Interviewer: A phenylalanine sits beside a glutamate on one helix of our target, the 16S rRNA methyltransferase RsmD from Candidatus Pelagibacterales. The binder is a 68-residue miniprotein.

Target sequence: MRIISGKFKGKKINLPVDKTTRPLRDLVKESLFNVIEHSNKININIKNSVILDLFSGSGSFGLEALSRGAKKCLFVENYTNAFISLNENIKKLKCHENCLLIKLDCFEFIENLQKNELKLDIIFLDPPYKEEKINFLIEKILKINILNKSGIIIIHRHRKDNIRITEKMNVVDLRLYGVSKIIFGN

Starting binder: MSEDEIEVEIELEVEGRKITIEVRIEKDPKFATVFAKYKNIEILKTGPPENPGSREIAELIVTYYKIS

Predicted complex (target, then binder):
Amino acid sequence: MRIISGKFKGKKINLPVDKTTRPLRDLVKESLFNVIEHSNKININIKNSVILDLFSGSGSFGLEALSRGAKKCLFVENYTNAFISLNENIKKLKCHENCLLIKLDCFEFIENLQKNELKLDIIFLDPPYKEEKINFLIEKILKINILNKSGIIIIHRHRKDNIRITEKMNVVDLRLYGVSKIIFGN
Amino acid sequence: MSEDEIEVEIELEVEGRKITIEVRIEKDPKFATVFAKYKNIEILKTGPPENPGSREIAELIVTYYKIS
Repeated sequence: MRIISGKFKGKKINLPVDKTTRPLRDLVKESLFNVIEHSNKININIKNSVILDLFSGSGSFGLEALSRGAKKCLFVENYTNAFISLNENIKKLKCHENCLLIKLDCFEFIENLQKNELKLDIIFLDPPYKEEKINFLIEKILKINILNKSGIIIIHRHRKDNIRITEKMNVVDLRLYGVSKIIFGN
Repeated sequence: MSEDEIEVEIELEVEGRKITIEVRIEKDPKFATVFAKYKNIEILKTGPPENPGSREIAELIVTYYKIS
């Protein structure tokens, strides 16, 4: 798994040794970022953006955003082996000044998060594909109003996921890439 | 445990608010890594040895827990 574009282009992202994390495939990641950068439905510039990478794993999404010029990425990951791998990737890429790593359950992190000066441009949600409580997370994010103007939520799900996304989120775009479903909303 | 590790409690003031965090610092010649723990949250920040980013951690904790 690798960085596709930007200042870290071609650098490898290491996975946890036990292989329990589900990586964001390079082709799906490339397509996802092409939508962010080129869709007329999305008014976010990755350059100087602030990213929240939830269920970050080894950081494939957040590190790609940093490579493309994001200002800062907050990574939330509760699985120790993924958290260790994420830190090693950050050290290898020498992007630590732009990163903040939070070892906590993502539902707990968002549930207790207060409206504050934390203002985000992109929130990426890549929960385990069996996660059934995604709507509670989305609704809380929208309720606490931590997105900047024009900010977006990006959700990665399995194509066969039957969970209907809450009507409280406006779905801006939906894309299918092989077995992956990517939902853009605000 | 490495002799390059330090465990301390640090009191920080952010925007007139004081918090106390448990901090473990691991150093090598190029980096200092701060492992900060407050209640049930653990935050990791890596930076240069002279400025490891402990203030940024405190700012997040103050913000996250709505500390007054």

What kind of evidence do we have?

Designer: Every structure and every effect on binding here is computed, not measured. Each step changes the parent sequence, meaning the best binder so far. At the outset, the model cannot place it reliably on the target.

Interviewer: The first step is Y64→S, in the binder's helix.

Designer: Y64 has no dependable contacts, and computed binding stays about level. Trading the ring for a small polar group leaves the placement uncertain.

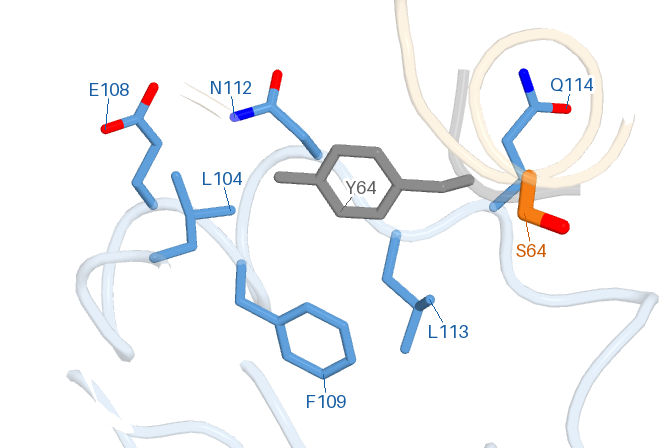
Y64→S with target F109, N112 and L113; close-ups show the old side chain in gray, the new in orange and the target in blue. Only one of the repeated predictions is pictured each time, with dashes for its possible hydrogen bonds; the text goes by what most predictions agree on, which may be fewer bonds.

Interviewer: And L44→M, on the binder's fourth strand?

Designer: L44 has no known partner either. The variant ranks about the same, and the more flexible hydrophobic side chain brings no settled pose.

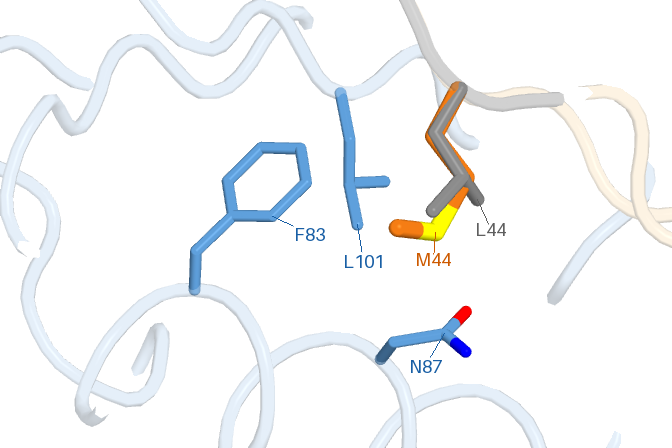
L44→M with target F83, N87 and L101.

Interviewer: What about E42→V + K45→E + K66→R?

Designer: The first two lie on that strand and the third in a loop, all without established contacts. Computed binding goes down. No clear interface appears, and the blame can't be divided among the changes.

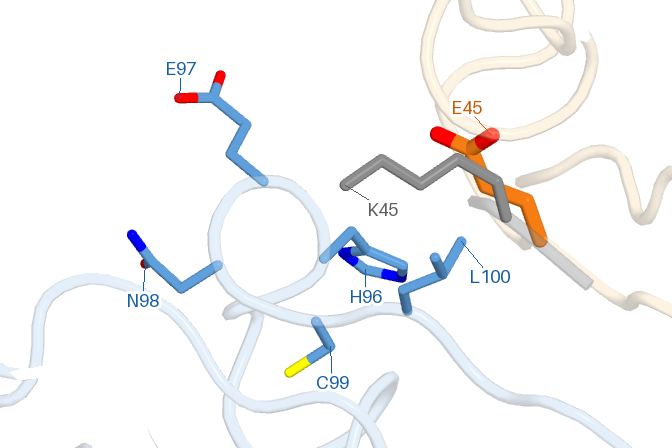
K45→E with target H96, E97 and C99.

Interviewer: Suppose E42→Q is made alone.

Designer: That removes a charge with no assigned partner. By the model, the design is about as likely to bind, and its position remains unresolved.

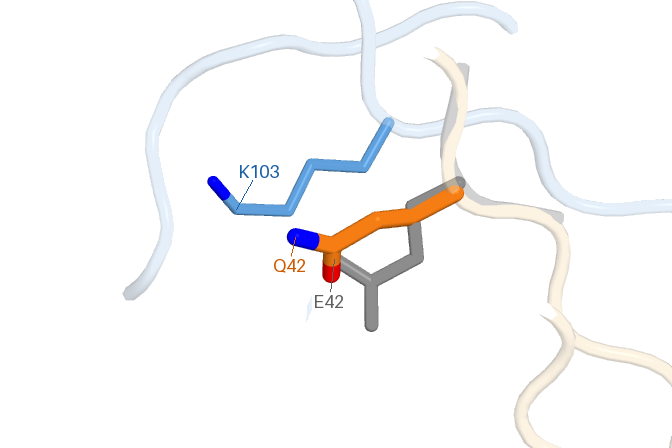
E42→Q with target K103.

Interviewer: Next is F31→L + K45→R + Y64→F.

Designer: F31, on the third strand, lacks reliable contacts like the other two. The result is a poorer predicted binder, with no trustworthy pose to show why.

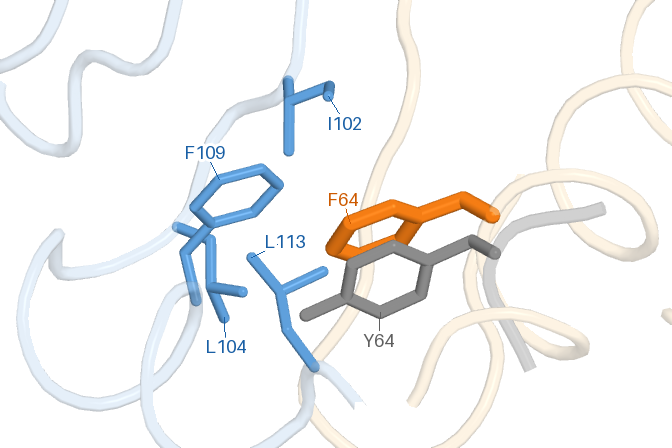
Y64→F with target I102, L104, F109 and L113, the old binder laid onto the new pose.

Interviewer: How does N40→H do?

Designer: This loop asparagine touches nothing we can be sure of. Computed binding holds steady, and the same uncertainty surrounds histidine.

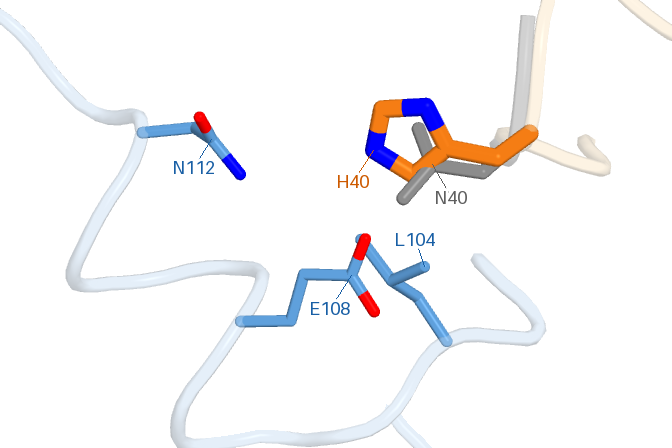
N40→H with target L104, E108 and N112.

Interviewer: And its neighbor, with I41→G?

Designer: I41 is on the fourth strand, its partners unknown. The variant ranks worse and still has no definite placement. Glycine tends to destabilize strands, which may be the cost.

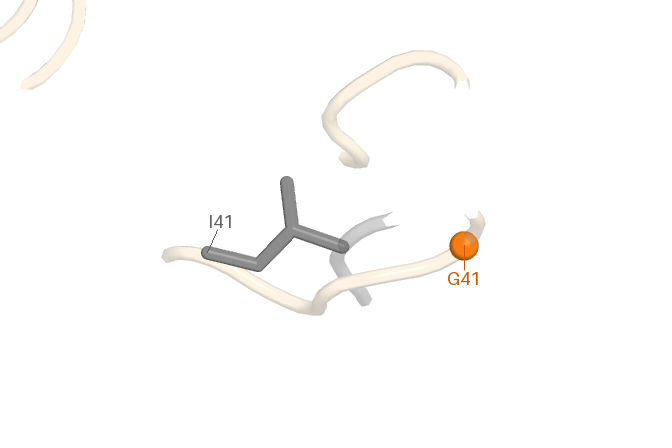
I41→G, the old binder laid onto the new pose, with no target residue near enough to draw.

Interviewer: K66→D reverses a charge.

Designer: The lysine has no firm contacts, and computed binding is essentially unchanged. With neither version placed, we learn little about charge here.

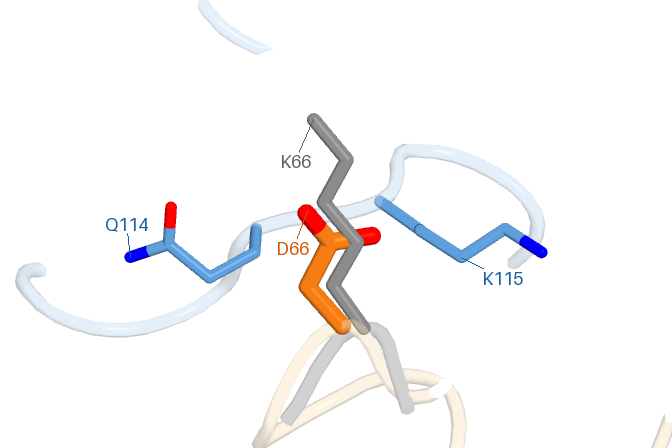
K66→D with target Q114 and K115.

Interviewer: What does Y64→K do?

Designer: The tyrosine's partners are still undefined. This design is less likely to bind, by the model, and no contacts explain why lysine costs more than serine.

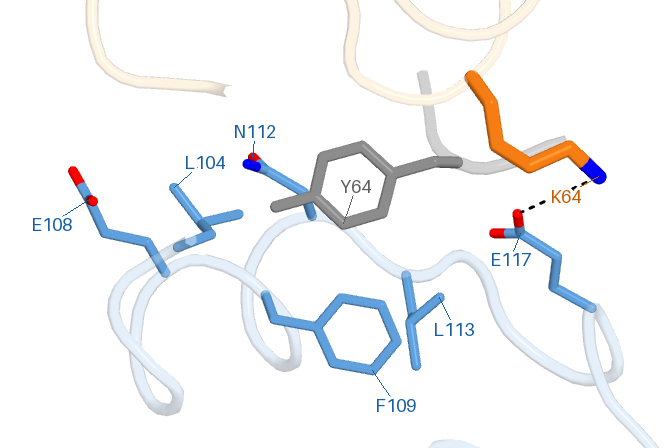
Y64→K with target E108, F109, L113 and E117.

Interviewer: Then F31→I?

Designer: Again the old ring has no assignable contact, and computed binding goes down. The pose stays uncertain, so the cause does too. None of the changes so far is kept.

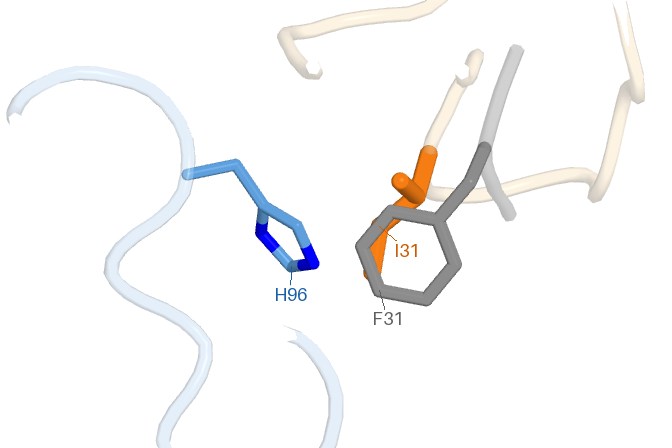
F31→I with target H96.

Interviewer: What about Y65→F, in the loop after the binder's helix?

Designer: Y65 has no reliable contacts to begin with. Computed binding goes up sharply, and this becomes the parent sequence. The binder now has a well-defined pose: F65 rests against target F109 and N112, and its backbone hydrogen-bonds to target Q114. Only a hydroxyl has gone, so I infer that this spot favors a nonpolar ring. Burying a hydroxyl without a partner is costly.

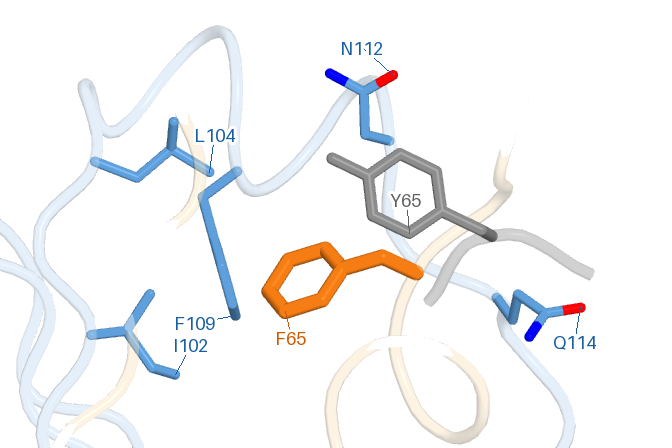
Y65→F with target F109, N112 and Q114.

Interviewer: On that parent sequence, we have K66→I.

Designer: K66 hydrogen-bonds to the backbone of target E111, makes a backbone-to-backbone bond with N112, and lies along N112, L113 and Q114. The variant ranks worse and is dropped. Isoleucine only grazes target Q114, and binder residues 62, 63 and 65 lose their backbone bonds to it. Binder L60 gains contact with target L100, and binder Y64 and F65 with target L113, evidently without compensating. Lysine probably helps hold this stretch in position for hydrogen bonding, a role that would be invisible in the earlier, unplaced designs.

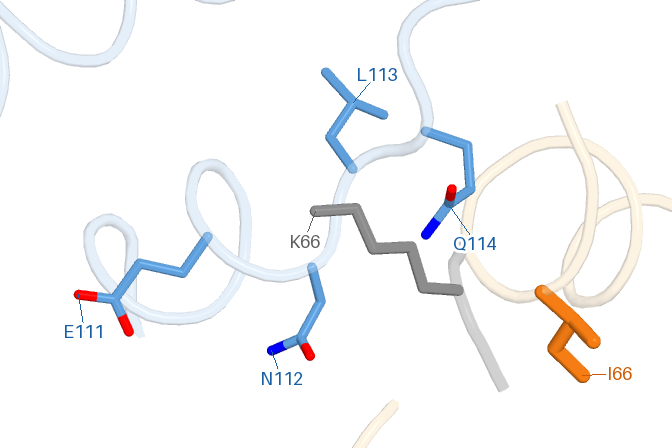
K66→I with target E111, N112, L113 and Q114.

Interviewer: How about L44→D?

Designer: L44 now nestles against target F83, N87 and L101, and pairs backbone to backbone with L101. Aspartate makes a far poorer predicted binder, so leucine stays. The defined pose disappears, plausibly because a charge is forced against a largely hydrophobic patch. Methionine, which made no difference earlier, at least keeps that position nonpolar.

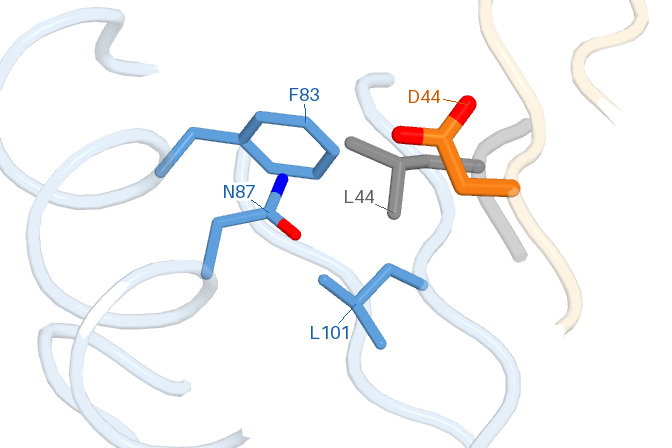
L44→D with target F83, N87 and L101.

Interviewer: And N40→L?

Designer: N40 hydrogen-bonds to target E108. Computed binding falls steeply, and the change is discarded. The model can no longer place the binder. Leucine cannot donate that bond, as asparagine or histidine could, though it may also suit the loop's shape poorly.

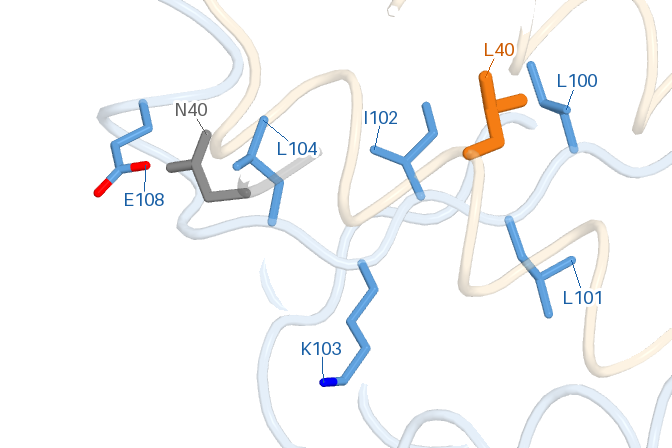
N40→L with target L104 and E108, the variant laid onto the earlier design's pose.

Interviewer: Take T33→D + T46→I + T63→K.

Designer: T33, on the third strand, just brushes target N87 and K91. T46, on the fourth, hydrogen-bonds to target N87 and touches K91 and H96. T63, in the helix, bonds through its backbone to target Q114. The combination ranks better and becomes the parent sequence.

D33 now hydrogen-bonds to target N87 and forms a salt bridge with K91. I46 gives up the bond to N87 but adds target I90 to its contacts. K63 keeps the backbone bond, while binder I41 loses touch with target L104. Charge pairing and extra hydrophobic contact could both help, but no change is isolated, so the credit is shared.

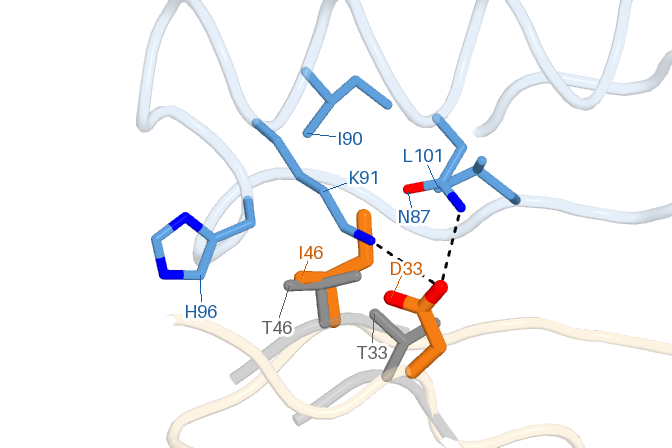
T46→I and T33→D with target N87, I90, K91 and H96.

Interviewer: What happens with F65→Q?

Designer: In this parent sequence, F65 sits against target F109, N112 and L113. With glutamine, the design is far less likely to bind, by the model, and phenylalanine is retained. No reliable pose survives. As with tyrosine, the likely trouble is a polar group in a hydrophobic spot, and here the ring is lost too.

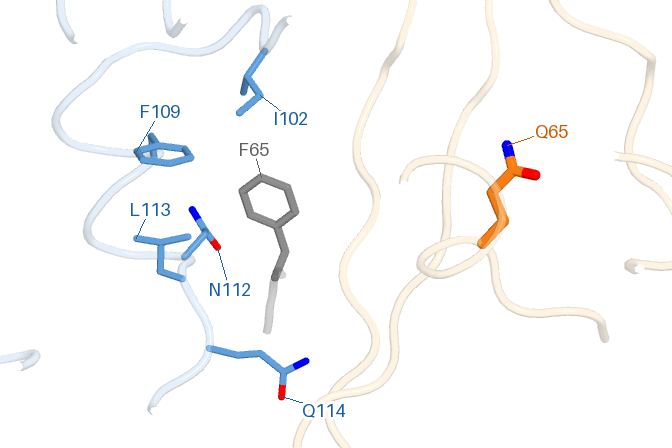
F65→Q with target F109, N112 and L113, the variant laid onto the earlier design's pose.

Interviewer: Which design is best overall?

Designer: The one carrying T33→D + T46→I + T63→K + Y65→F. It is a far better predicted binder than the start, with a confidently modelled interface.

Final binder: MSEDEIEVEIELEVEGRKITIEVRIEKDPKFADVFAKYKNIEILKIGPPENPGSREIAELIVKYFKIS

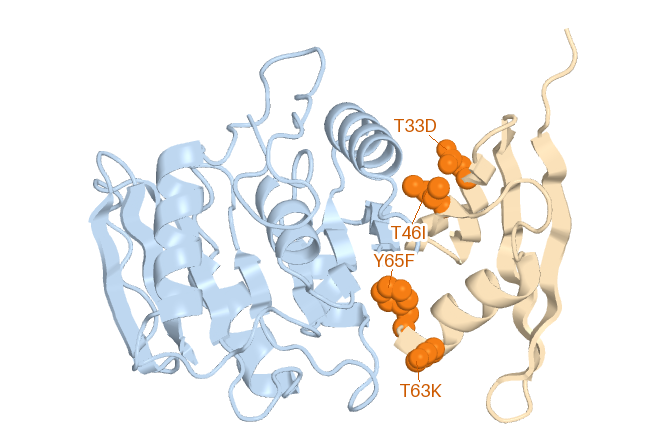
The final complex, with the target pale blue, the binder pale orange and side chains that differ from the start as orange spheres.

Interviewer: So what does this target want from a binder?

Designer: The predictions favor a strand paired with the target's own, joining the backbones of binder E42 and L44 to target K103 and L101. Hydrophobic side chains suit this region: binder I43 meets target L100 and I102, L44 meets F83, and I46 meets I90. Nearby, binder D33 complements target K91, though its separate worth, like that of I46, is untested.

The clearest predicted preference is phenylalanine at binder position 65, against target F109 and L113. Beside it, binder Y64 contacts target L100 and L118 and hydrogen-bonds to K72, while the backbone of binder residues 62 to 64 engages target Q114. The model also favors lysine at binder position 66, reaching the backbone of target E111, and a hydrogen-bond donor such as asparagine at 40, facing target E108. On these predictions, avoid polar groups at 65, a negative charge at 44, and hydrophobic replacements for the hydrogen-bonding side chains at 40 and 66.